# Design notebook: a minibinder against a SagB/ThcOx family dehydrogenase

The target is a SagB/ThcOx family dehydrogenase from Acidobacteriota.

Target sequence: MPPPTAPVREPTADSIVLPVPPALPDGPTLDHCLRNRRSSRSFLPDSLTLAETSRLLWAAQGYTGLGGLRTAPSAGAFYPVRSYLLAASVKGLAAGFYGFDTDAGSLRLLRKGERRKSLARAVAGQTCVEECAVALLLTGWYKRAAREFGDAAPRLAAMECGHIGQNFCLQATALGLGAIGLGRLDPEAVRLLLRLPEDEEPLYLLLAGRV

Starting minibinder sequence: MRKRRLRKSRFSFKNISRIRLRILLGIMLDSAVVAEDDPEEIEDIFSDLVGYFEDNGDDEGAEELEDFYEKNKGDIEILVKKLEEYLEGLLKQM

Backbone model:
Amino acid sequence: MPPPTAPVREPTADSIVLPVPPALPDGPTLDHCLRNRRSSRSFLPDSLTLAETSRLLWAAQGYTGLGGLRTAPSAGAFYPVRSYLLAASVKGLAAGFYGFDTDAGSLRLLRKGERRKSLARAVAGQTCVEECAVALLLTGWYKRAAREFGDAAPRLAAMECGHIGQNFCLQATALGLGAIGLGRLDPEAVRLLLRLPEDEEPLYLLLAGRV
Amino acid sequence: MRKRRLRKSRFSFKNISRIRLRILLGIMLDSAVVAEDDPEEIEDIFSDLVGYFEDNGDDEGAEELEDFYEKNKGDIEILVKKLEEYLEGLLKQM
């Protein structure tokens, strides 16, 4: 029985539909990416393209086939992890915080402007946060997952963040970009910055940029 | 004319450590500076700052700030300047 396919949602005036990542038959091998992936703590100021940003998001939470198959697995196919993009230096995408709508393949603007300084206040490793081109915040929506998994829901969501995080970093390596995952977050600072619901918990932050 | 209260802050500022308070006030200040033509974000920041004063027992400060917002809500530049003054002052006291 396939997972539910989410209905198509119409984009709003503030939504950006992401380009569908093409197949890369001549791209680096998985072995190459595993050998070369490193945590990057410094980034060059050069912008990413929208296509590179879209491919990073696809590696994190994209679809790979019919019936809702995804790039990263989720326990019981419940997908309690949600993601938000800080775009700081991306050609064709205004700086700001965006919600990522995985089913529509789109970004919805939540907060305009250059926000790396604000995000850095909530996260250890402040220098690299202020230098990144993009940051991807992962949150857990435990109330939904708790109905199915009970006390295991936070642990399973954290494991899913690990799957997503490694996919993101390997994809960044394949693109010649640097990336890093940061697990130390001030949850109330992140909630203030993004106006997150009380039932979503900030779990993990992924950075990418040119190196 | 009866003044409207700001929408209530979604955040609690009770029993907050000095280090965490500096982080939250810093985020409010950075956001106020960046929120050029975004009256909803400015209203959110005012609501949070009013909530901070209320949660710390400064009801007069909270009312004064809320009254300022209501009187000036048509002028985002004045609102941003007020937020900067209050937030910079609070951060300096720390």
């Amino acid at each position: 029985m396939p997972p539910p396919t989410a209905p198509v949602r119409e984009p709003t005036a503030d939504s950006i539909v992401l380009p569908v990542p093409p197949a890369l038959p001549d791209g680096p091998t998985l072995d190459h990416c595993l050998r070369n992936r490193r945590s990057s703590r410094s980034f060059l100021p050069d912008s990413l393209t929208l296509a590179e940003t879209s491919r990073l998001l696809w590696a994190a939470q994209g679809y790979t086939g019919l019936g809702g198959l995804r790039t990263a697995p989720s326990a019981g196919a419940f997908y309690p992890v949600r993601s938000y993009l800080l775009a700081a230096s991306v050609k064709g995408l205004a700086a700001g915080f965006y919600g990522f709508d995985t089913d529509a393949g789109s970004l919805r603007l939540l907060r305009k402007g250059e926000r790396r300084k604000s995000l850095a206040r909530a996260v250890a490793g402040q220098t690299c946060v202020e230098e990144c081109a993009v940051a991807l915040l992962l949150t857990g929506w435990y109330k939904r997952a708790a109905r199915e998994f009970g006390d295991a829901a936070p642990r399973l969501a954290a494991m899913e963040c690990g799957h997503i995080g490694q996919n993101f970093c390997l994809q960044a390596t394949a693109l010649g970009l640097g990336a890093i995952g940061l697990g130390r977050l001030d949850p109330e600072a992140v909630r203030l910055l993004l106006r997150l619901p009380e039932d979503e918990e900030p779990l993990y932050l992924l950075l990418a940029g040119r190196v | 004319m009866r003044k409207r209260r700001l929408r209530k802050s979604r955040f609690s500022f009770k029993n907050i450590s000095r280090i965490r308070l500096r982080i939250l006030l810093g985020i409010m200040l950075d956001s106020a500076v960046v929120a050029e033509d975004d009256p909803e974000e400015i209203e959110d920041i005012f609501s949070d700052l009013v909530g901070y004063f209320e949660d710390n027992g400064d009801d007069e400060g909270a009312e004064e700030l809320e009254d300022f917002y209501e009187k000036n809500k048509g002028d985002i530049e004045i609102l941003v300047k007020k937020l900067e003054e209050y937030l910079e002052g609070l951060l300096k006291q720390m």

Every structure and every binding effect described here was computed; nothing was measured.

1. The first design carried two mutations, Phe11Ile in the loop before helix 1 and Ile27Lys in helix 1. Predicted binding was greatly reduced, and the starting minibinder remained the best design so far. There, Phe11 had packed against the target's Arg191 and Leu192, while Ile27 had rested on Arg121, Ala189, Leu192 and Leu193. With both residues changed, the model no longer placed the binder reliably, so no new contacts could be read. A likely reason is that lysine put a positive charge where an oily side chain had met leucines and an arginine, though the pair cannot be separated.

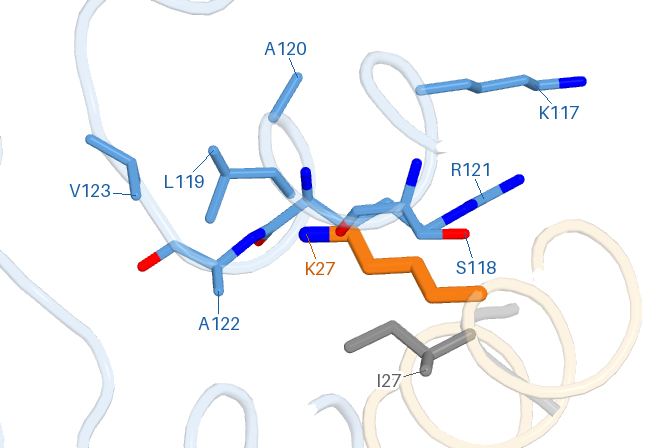
Ile27Lys laid onto the earlier design's pose, with the old side chain in gray, the new one in orange and target residues Lys117 to Val123 in blue. In every panel, a dashed line is a polar contact in that particular model; the description keeps to bonds found in a majority of the models.

2. The next design combined Arg20His in helix 1 with Asp37Glu in the loop that follows it. Predicted binding was greatly reduced, so neither mutation was kept. Arg20 had formed a salt bridge with the target's Asp186 and packed on Glu188. His20 still lay against Glu188 but had only a hydrogen bond to Asp186. Residue 37, which had at most grazed the target's Lys112, now had no lasting contact. Elsewhere, Arg10 lost its hydrogen bond to the backbone of Leu196, Ile23 its contact with Arg121, and Ile27 its contact with Ala189. Histidine is usually uncharged near neutral pH, which may have made it a weaker partner for this acidic patch.

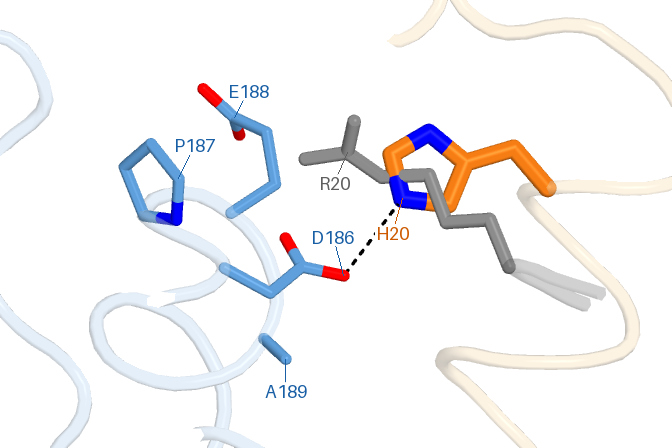
Arg20His beside target residues Asp186, Pro187, Glu188 and Ala189.

3. Val34Ile, near the end of helix 1, was tested alone. Predicted binding was essentially unchanged, and the best design so far kept its valine. Val34 had packed on the target's Gly113 and Arg115, and Ile34 did the same. The one recorded loss was at a distance, where Glu41 in helix 2 gave up its salt bridge with Arg111. Since isoleucine is only slightly larger than valine and just as oily, a small effect is plausible.

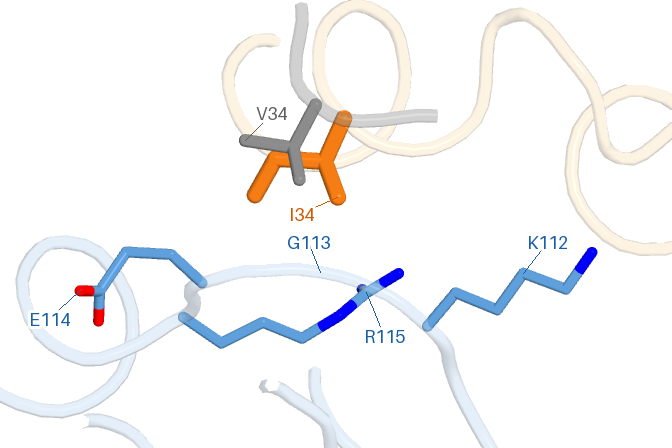
Val34Ile beside target residues Lys112, Gly113, Glu114 and Arg115.

4. Asp30Glu was then joined to Val34Ile, both in helix 1. Predicted binding was greatly reduced, and the design was set aside. Asp30 had formed salt bridges with the target's Lys117 and Arg121, whereas Glu30 held only Arg121. Ile34, which had kept valine's contacts when tested alone, now had no lasting contact. Leu24 gained packing on Glu188, but Arg10 lost its hydrogen bond to the backbone of Leu196. The lost pairing with Lys117 may have contributed, since it left one positive charge on the target unanswered; the pair does not show how much each mutation mattered.

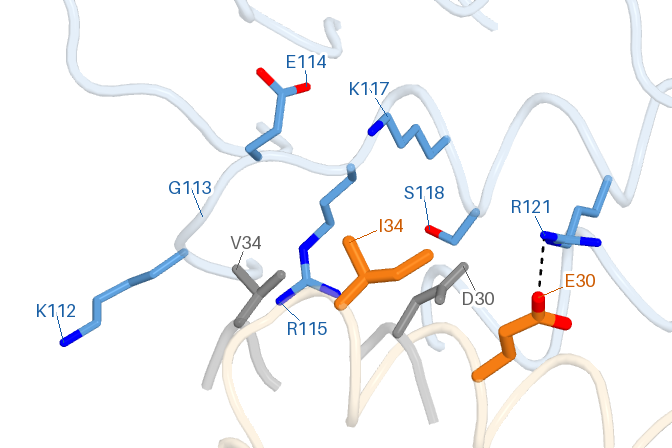
Asp30Glu and Val34Ile beside target residues Lys112 to Arg115, Lys117, Ser118 and Arg121.

5. This design paired Gly26Gln in helix 1 with Asp48Asn in helix 2. Predicted binding was greatly reduced, and the best design so far stood. Asp48 had made a salt bridge with the target's Arg195; Asn48 only grazed Leu192. Gly26 had been at the edge of Arg121, and Gln26 found no stable contact there. New salt bridges appeared from Arg20 to Glu188 and from Glu40 to Arg195, and Leu24 packed on Glu188. Against these, Arg10 lost its hydrogen bond to the backbone of Leu196, Ile23 its contact with Arg121, and Ile27 its contact with Leu192. Asparagine has no charge to offer an arginine, which may be part of the cause.

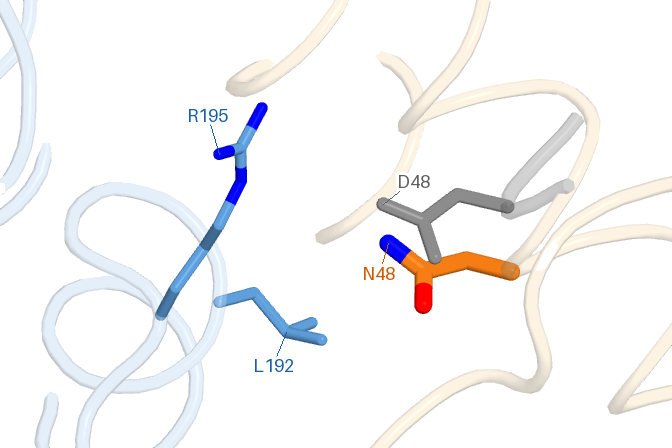
Asp48Asn beside target residues Leu192 and Arg195.

6. Ile23Asn, in helix 1, was made by itself. Predicted binding was reduced, and isoleucine was retained. Both Ile23 and Asn23 packed on the target's Arg121, so the contact itself survived. Ile27 gained a contact with Ser118 and Asp44 a salt bridge with Arg195, while Phe11 lost its packing on Arg191. The decline may reflect the swap of an oily side chain for a polar one, although the contact list alone does not settle it.

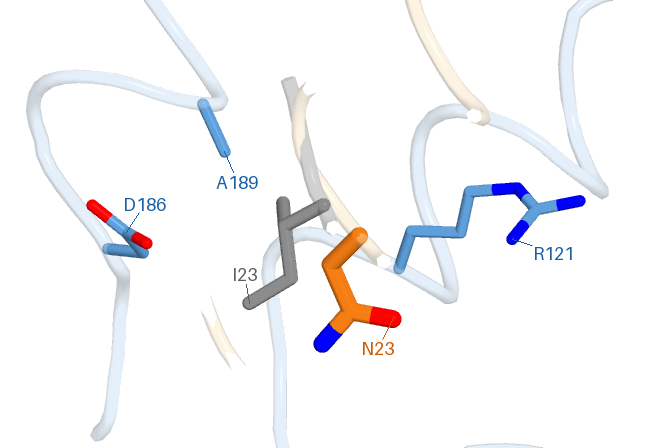
Ile23Asn beside target residues Arg121, Asp186 and Ala189.

7. Two leucines came next, Gly26Leu in helix 1 and Asp48Leu in helix 2. Predicted binding was greatly reduced, and neither was carried forward. Leu48 packed on the target's Leu192, but the salt bridge from Asp48 to Arg195 was gone. Leu26 did no more than Gly26 had, just reaching Arg121. Arg20 gained a salt bridge with Glu188, and Ser31 a hydrogen bond to Arg115. Phe11 shifted from Arg191 to Glu188, Arg10 lost its hydrogen bond to the backbone of Leu196, and Ile27 lost Leu192. One reading is that an oily contact did not make up for the lost charge pairing, but the Gly26 mutation may also have done harm.

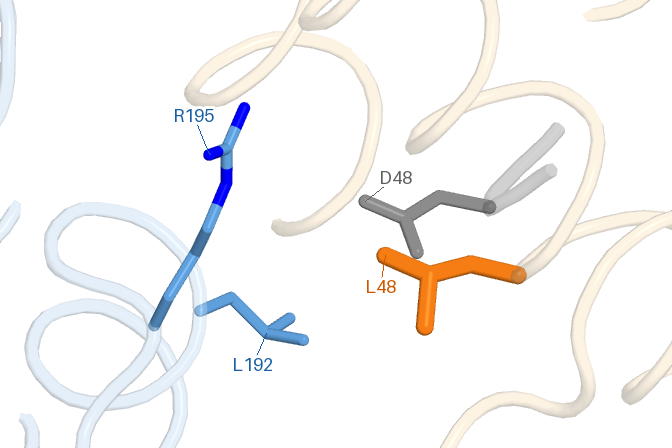
Asp48Leu beside target residues Leu192 and Arg195.

8. Ile23Asn returned, this time with Glu41Gly in helix 2. Predicted binding was greatly reduced, and the best design so far did not change. Ile23 had packed on the target's Arg121, and Glu41 had packed on Arg111 while forming salt bridges with Arg111 and Arg115. The model of the double mutant gave no dependable binding arrangement, so its contacts could not be compared. Ile23Asn alone had brought a smaller drop. Glycine has no side chain with which to answer two arginines, and that probably added to the loss.

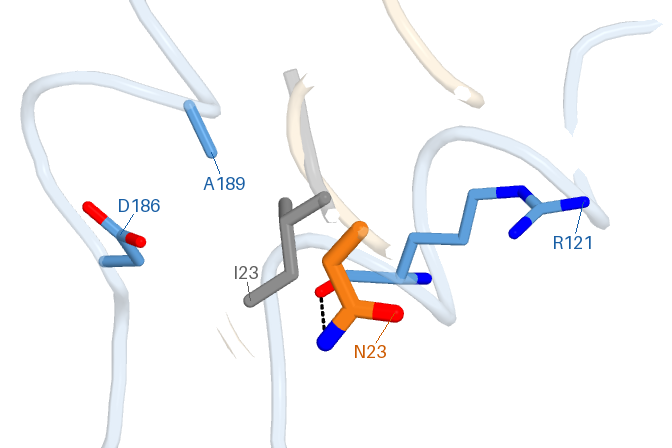
Ile23Asn beside target residues Arg121, Asp186 and Ala189.

9. Two acidic residues were introduced into helix 1 through Gly26Asp and Val34Glu. Predicted binding was reduced, and the mutations were dropped. On paper the contacts grew. Asp26 packed on the target's Arg121 and formed a salt bridge with it, where glycine had scarcely touched it. Val34 had packed on Gly113 and Arg115; Glu34 packed on Glu114 and Arg115 and made a hydrogen bond to Ser118. Asp44 also gained a salt bridge with Arg195. These contacts do not explain the decline, though placing Glu34 against the like-charged Glu114 may have carried a cost.

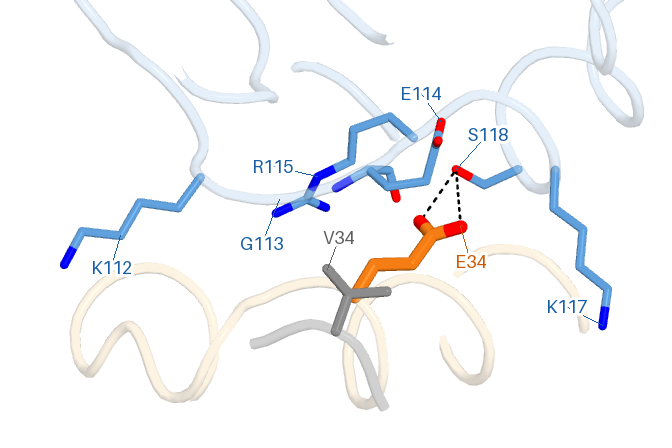
Val34Glu beside target residues Lys112 to Arg115, Lys117 and Ser118.

10. Arg7Pro changed a residue in the loop near the start of the binder. Predicted binding was essentially unchanged, and arginine stayed in the best design so far. Neither Arg7 nor Pro7 had a lasting contact with the target, and no other contact changed. The position's distance from the interface probably accounts for the small effect.

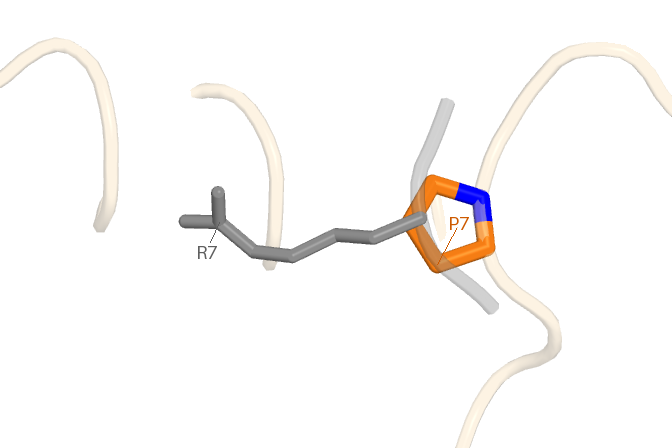
Arg7Pro, with no target residue close enough to be drawn.

11. Ile16Phe was a single mutation in the loop leading into helix 1. Predicted binding was improved, and this became the best design so far. Ile16 had made no lasting contact, while Phe16 packed on the target's Glu188. In helix 2, Asp44 gained a salt bridge with Arg195, and Asp48 added packing on Leu192. The larger aromatic side chain probably helped by reaching a surface that isoleucine had left untouched.

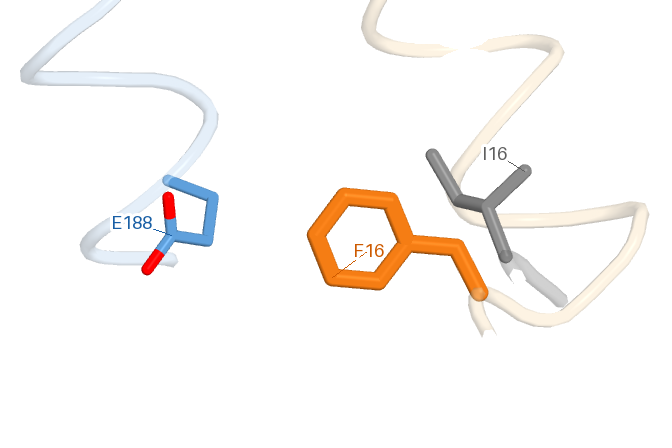
Ile16Phe beside target residue Glu188.

12. With Phe16 in place, Glu40Phe was tried in helix 2. Predicted binding was greatly reduced, and glutamate was kept. Glu40 had no lasting contact in the best design so far; Phe40 packed on the target's Glu10. Meanwhile Ile23 lost its contact with Arg121, and both Ile27 and Asp48 lost theirs with Leu192. The single new contact, between an oily ring and a charged residue, was probably a poor exchange for those losses.

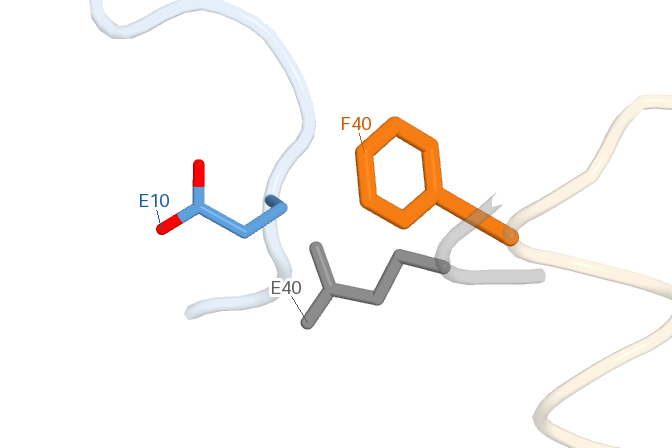
Glu40Phe beside target residue Glu10.

13. Ala35Leu enlarged a small residue at the end of helix 1. Predicted binding was greatly reduced, so alanine remained. Ala35 had lightly brushed the target's Arg115, and Leu35 had no stable contact at all. Arg20 gained packing on Glu188, but Val34 lost Gly113 and Glu41 lost its packing on Arg111. The added bulk may have disturbed these neighboring contacts.

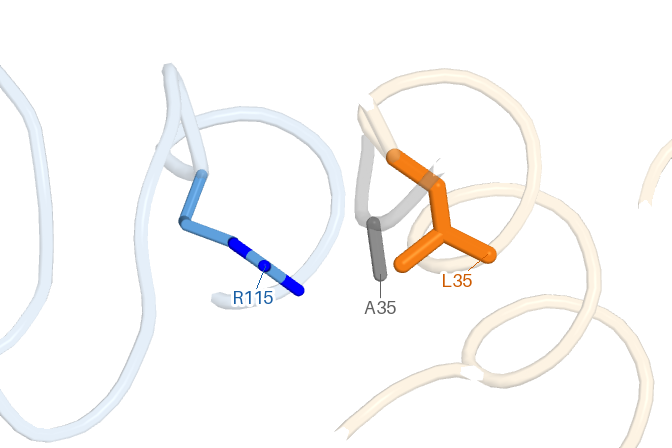
Ala35Leu beside target residue Arg115.

14. Lys3Asn, near the start of the binder, was combined with Asp48Leu in helix 2. Predicted binding was greatly reduced, and the best design so far was unchanged. Residue 3 had no lasting contact before or after. Asp48 had both packed on the target's Leu192 and formed a salt bridge with Arg195; Leu48 kept only the packing. Around Arg195, Arg10 lost its hydrogen bond to the backbone, and Phe11 and Asp44 lost their packing, while Phe11 gained a contact with Glu188. Loss of the negative charge facing Arg195 is a likely contributor, though Lys3Asn was not tested separately.

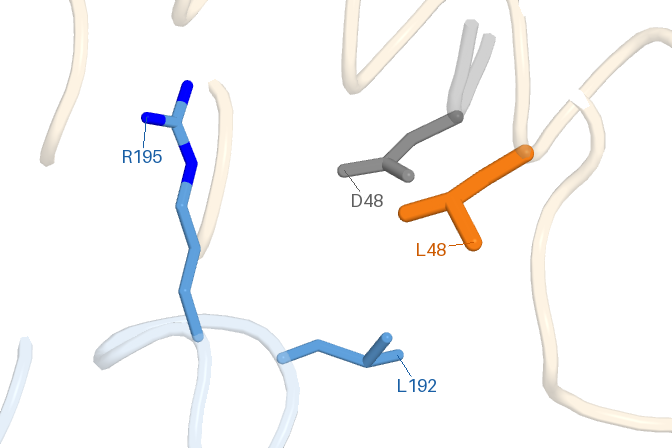
Asp48Leu beside target residues Leu192 and Arg195.

15. The last design joined Arg20Lys and Asp30Glu, both in helix 1. Predicted binding was improved, and both mutations were adopted. Arg20 had packed on the target's Asp186 and formed a salt bridge with it; Lys20 kept both and added a salt bridge with Glu188. Asp30 had a salt bridge with Arg121 alone. Glu30 formed salt bridges with Lys117 and Arg121, packed on both, and made hydrogen bonds to the side chain and backbone of Ser118. The extra pairings of opposite charge plausibly explain the gain, but the two mutations' shares are unknown.

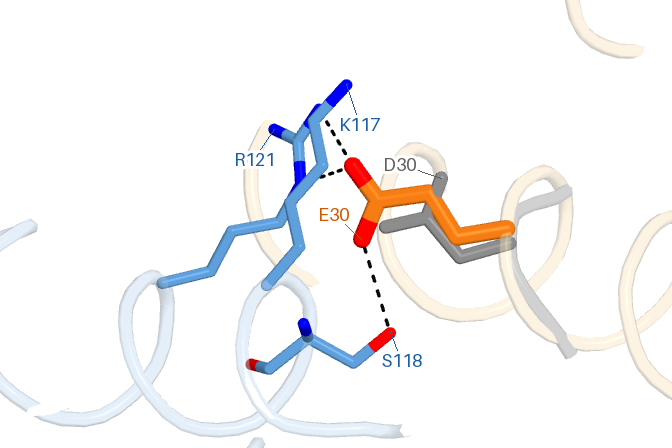
Asp30Glu beside target residues Lys117, Ser118 and Arg121.

The best design overall was this last one, which differed from the starting minibinder by Ile16Phe, Arg20Lys and Asp30Glu and had improved predicted binding over it.

Final minibinder sequence: MRKRRLRKSRFSFKNFSRIKLRILLGIMLESAVVAEDDPEEIEDIFSDLVGYFEDNGDDEGAEELEDFYEKNKGDIEILVKKLEEYLEGLLKQM

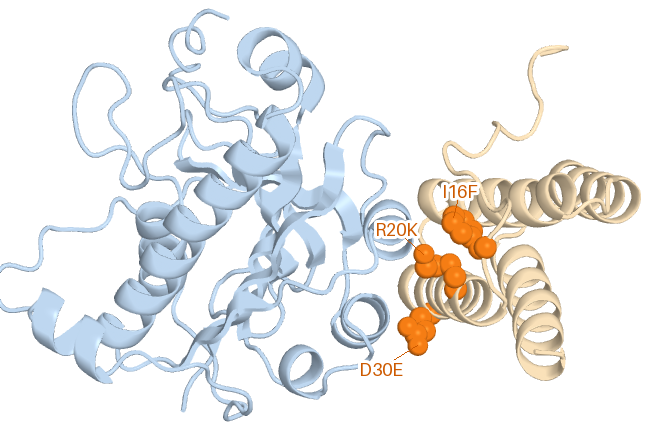
The whole final complex, with the target in pale blue, the binder in pale orange and the mutated side chains as orange spheres.

**What this target wants from a binder**

The predictions favor a binder that matches a surface of mixed character. Along helix 1, oily side chains at Leu24, Ile27 and Met28 cover the target's Ala189 and Leu192, with Phe11 beside them. Ile23 lies on Arg121, and asparagine there was predicted to be worse even though it kept that contact. Phe16 is the clearest single gain, adding an aromatic contact with Glu188.

Charge should oppose charge. A basic residue at position 20 suits Asp186 and Glu188, and lysine did well there alongside Glu30; histidine appeared only in a failed pair. Acidic residues at 30, 41, 44 and 48 face the target's lysine and arginines. All three designs that removed the acid at 48 were predicted to be much worse, though each carried a second mutation. Glutamate at 30 did poorly beside Ile34 but well beside Lys20 and Phe16, so its value seems to depend on its surroundings.

Position 34 accepts valine or, by itself, isoleucine. Position 35 favors a small residue, and position 40 does not favor phenylalanine. Changes at Gly26 appeared only in designs that lost predicted binding, always with a partner, so caution is sensible there. Arg7, away from the interface, tolerated proline. New contacts alone are a poor guide: several designs gained them and were still predicted to bind less well.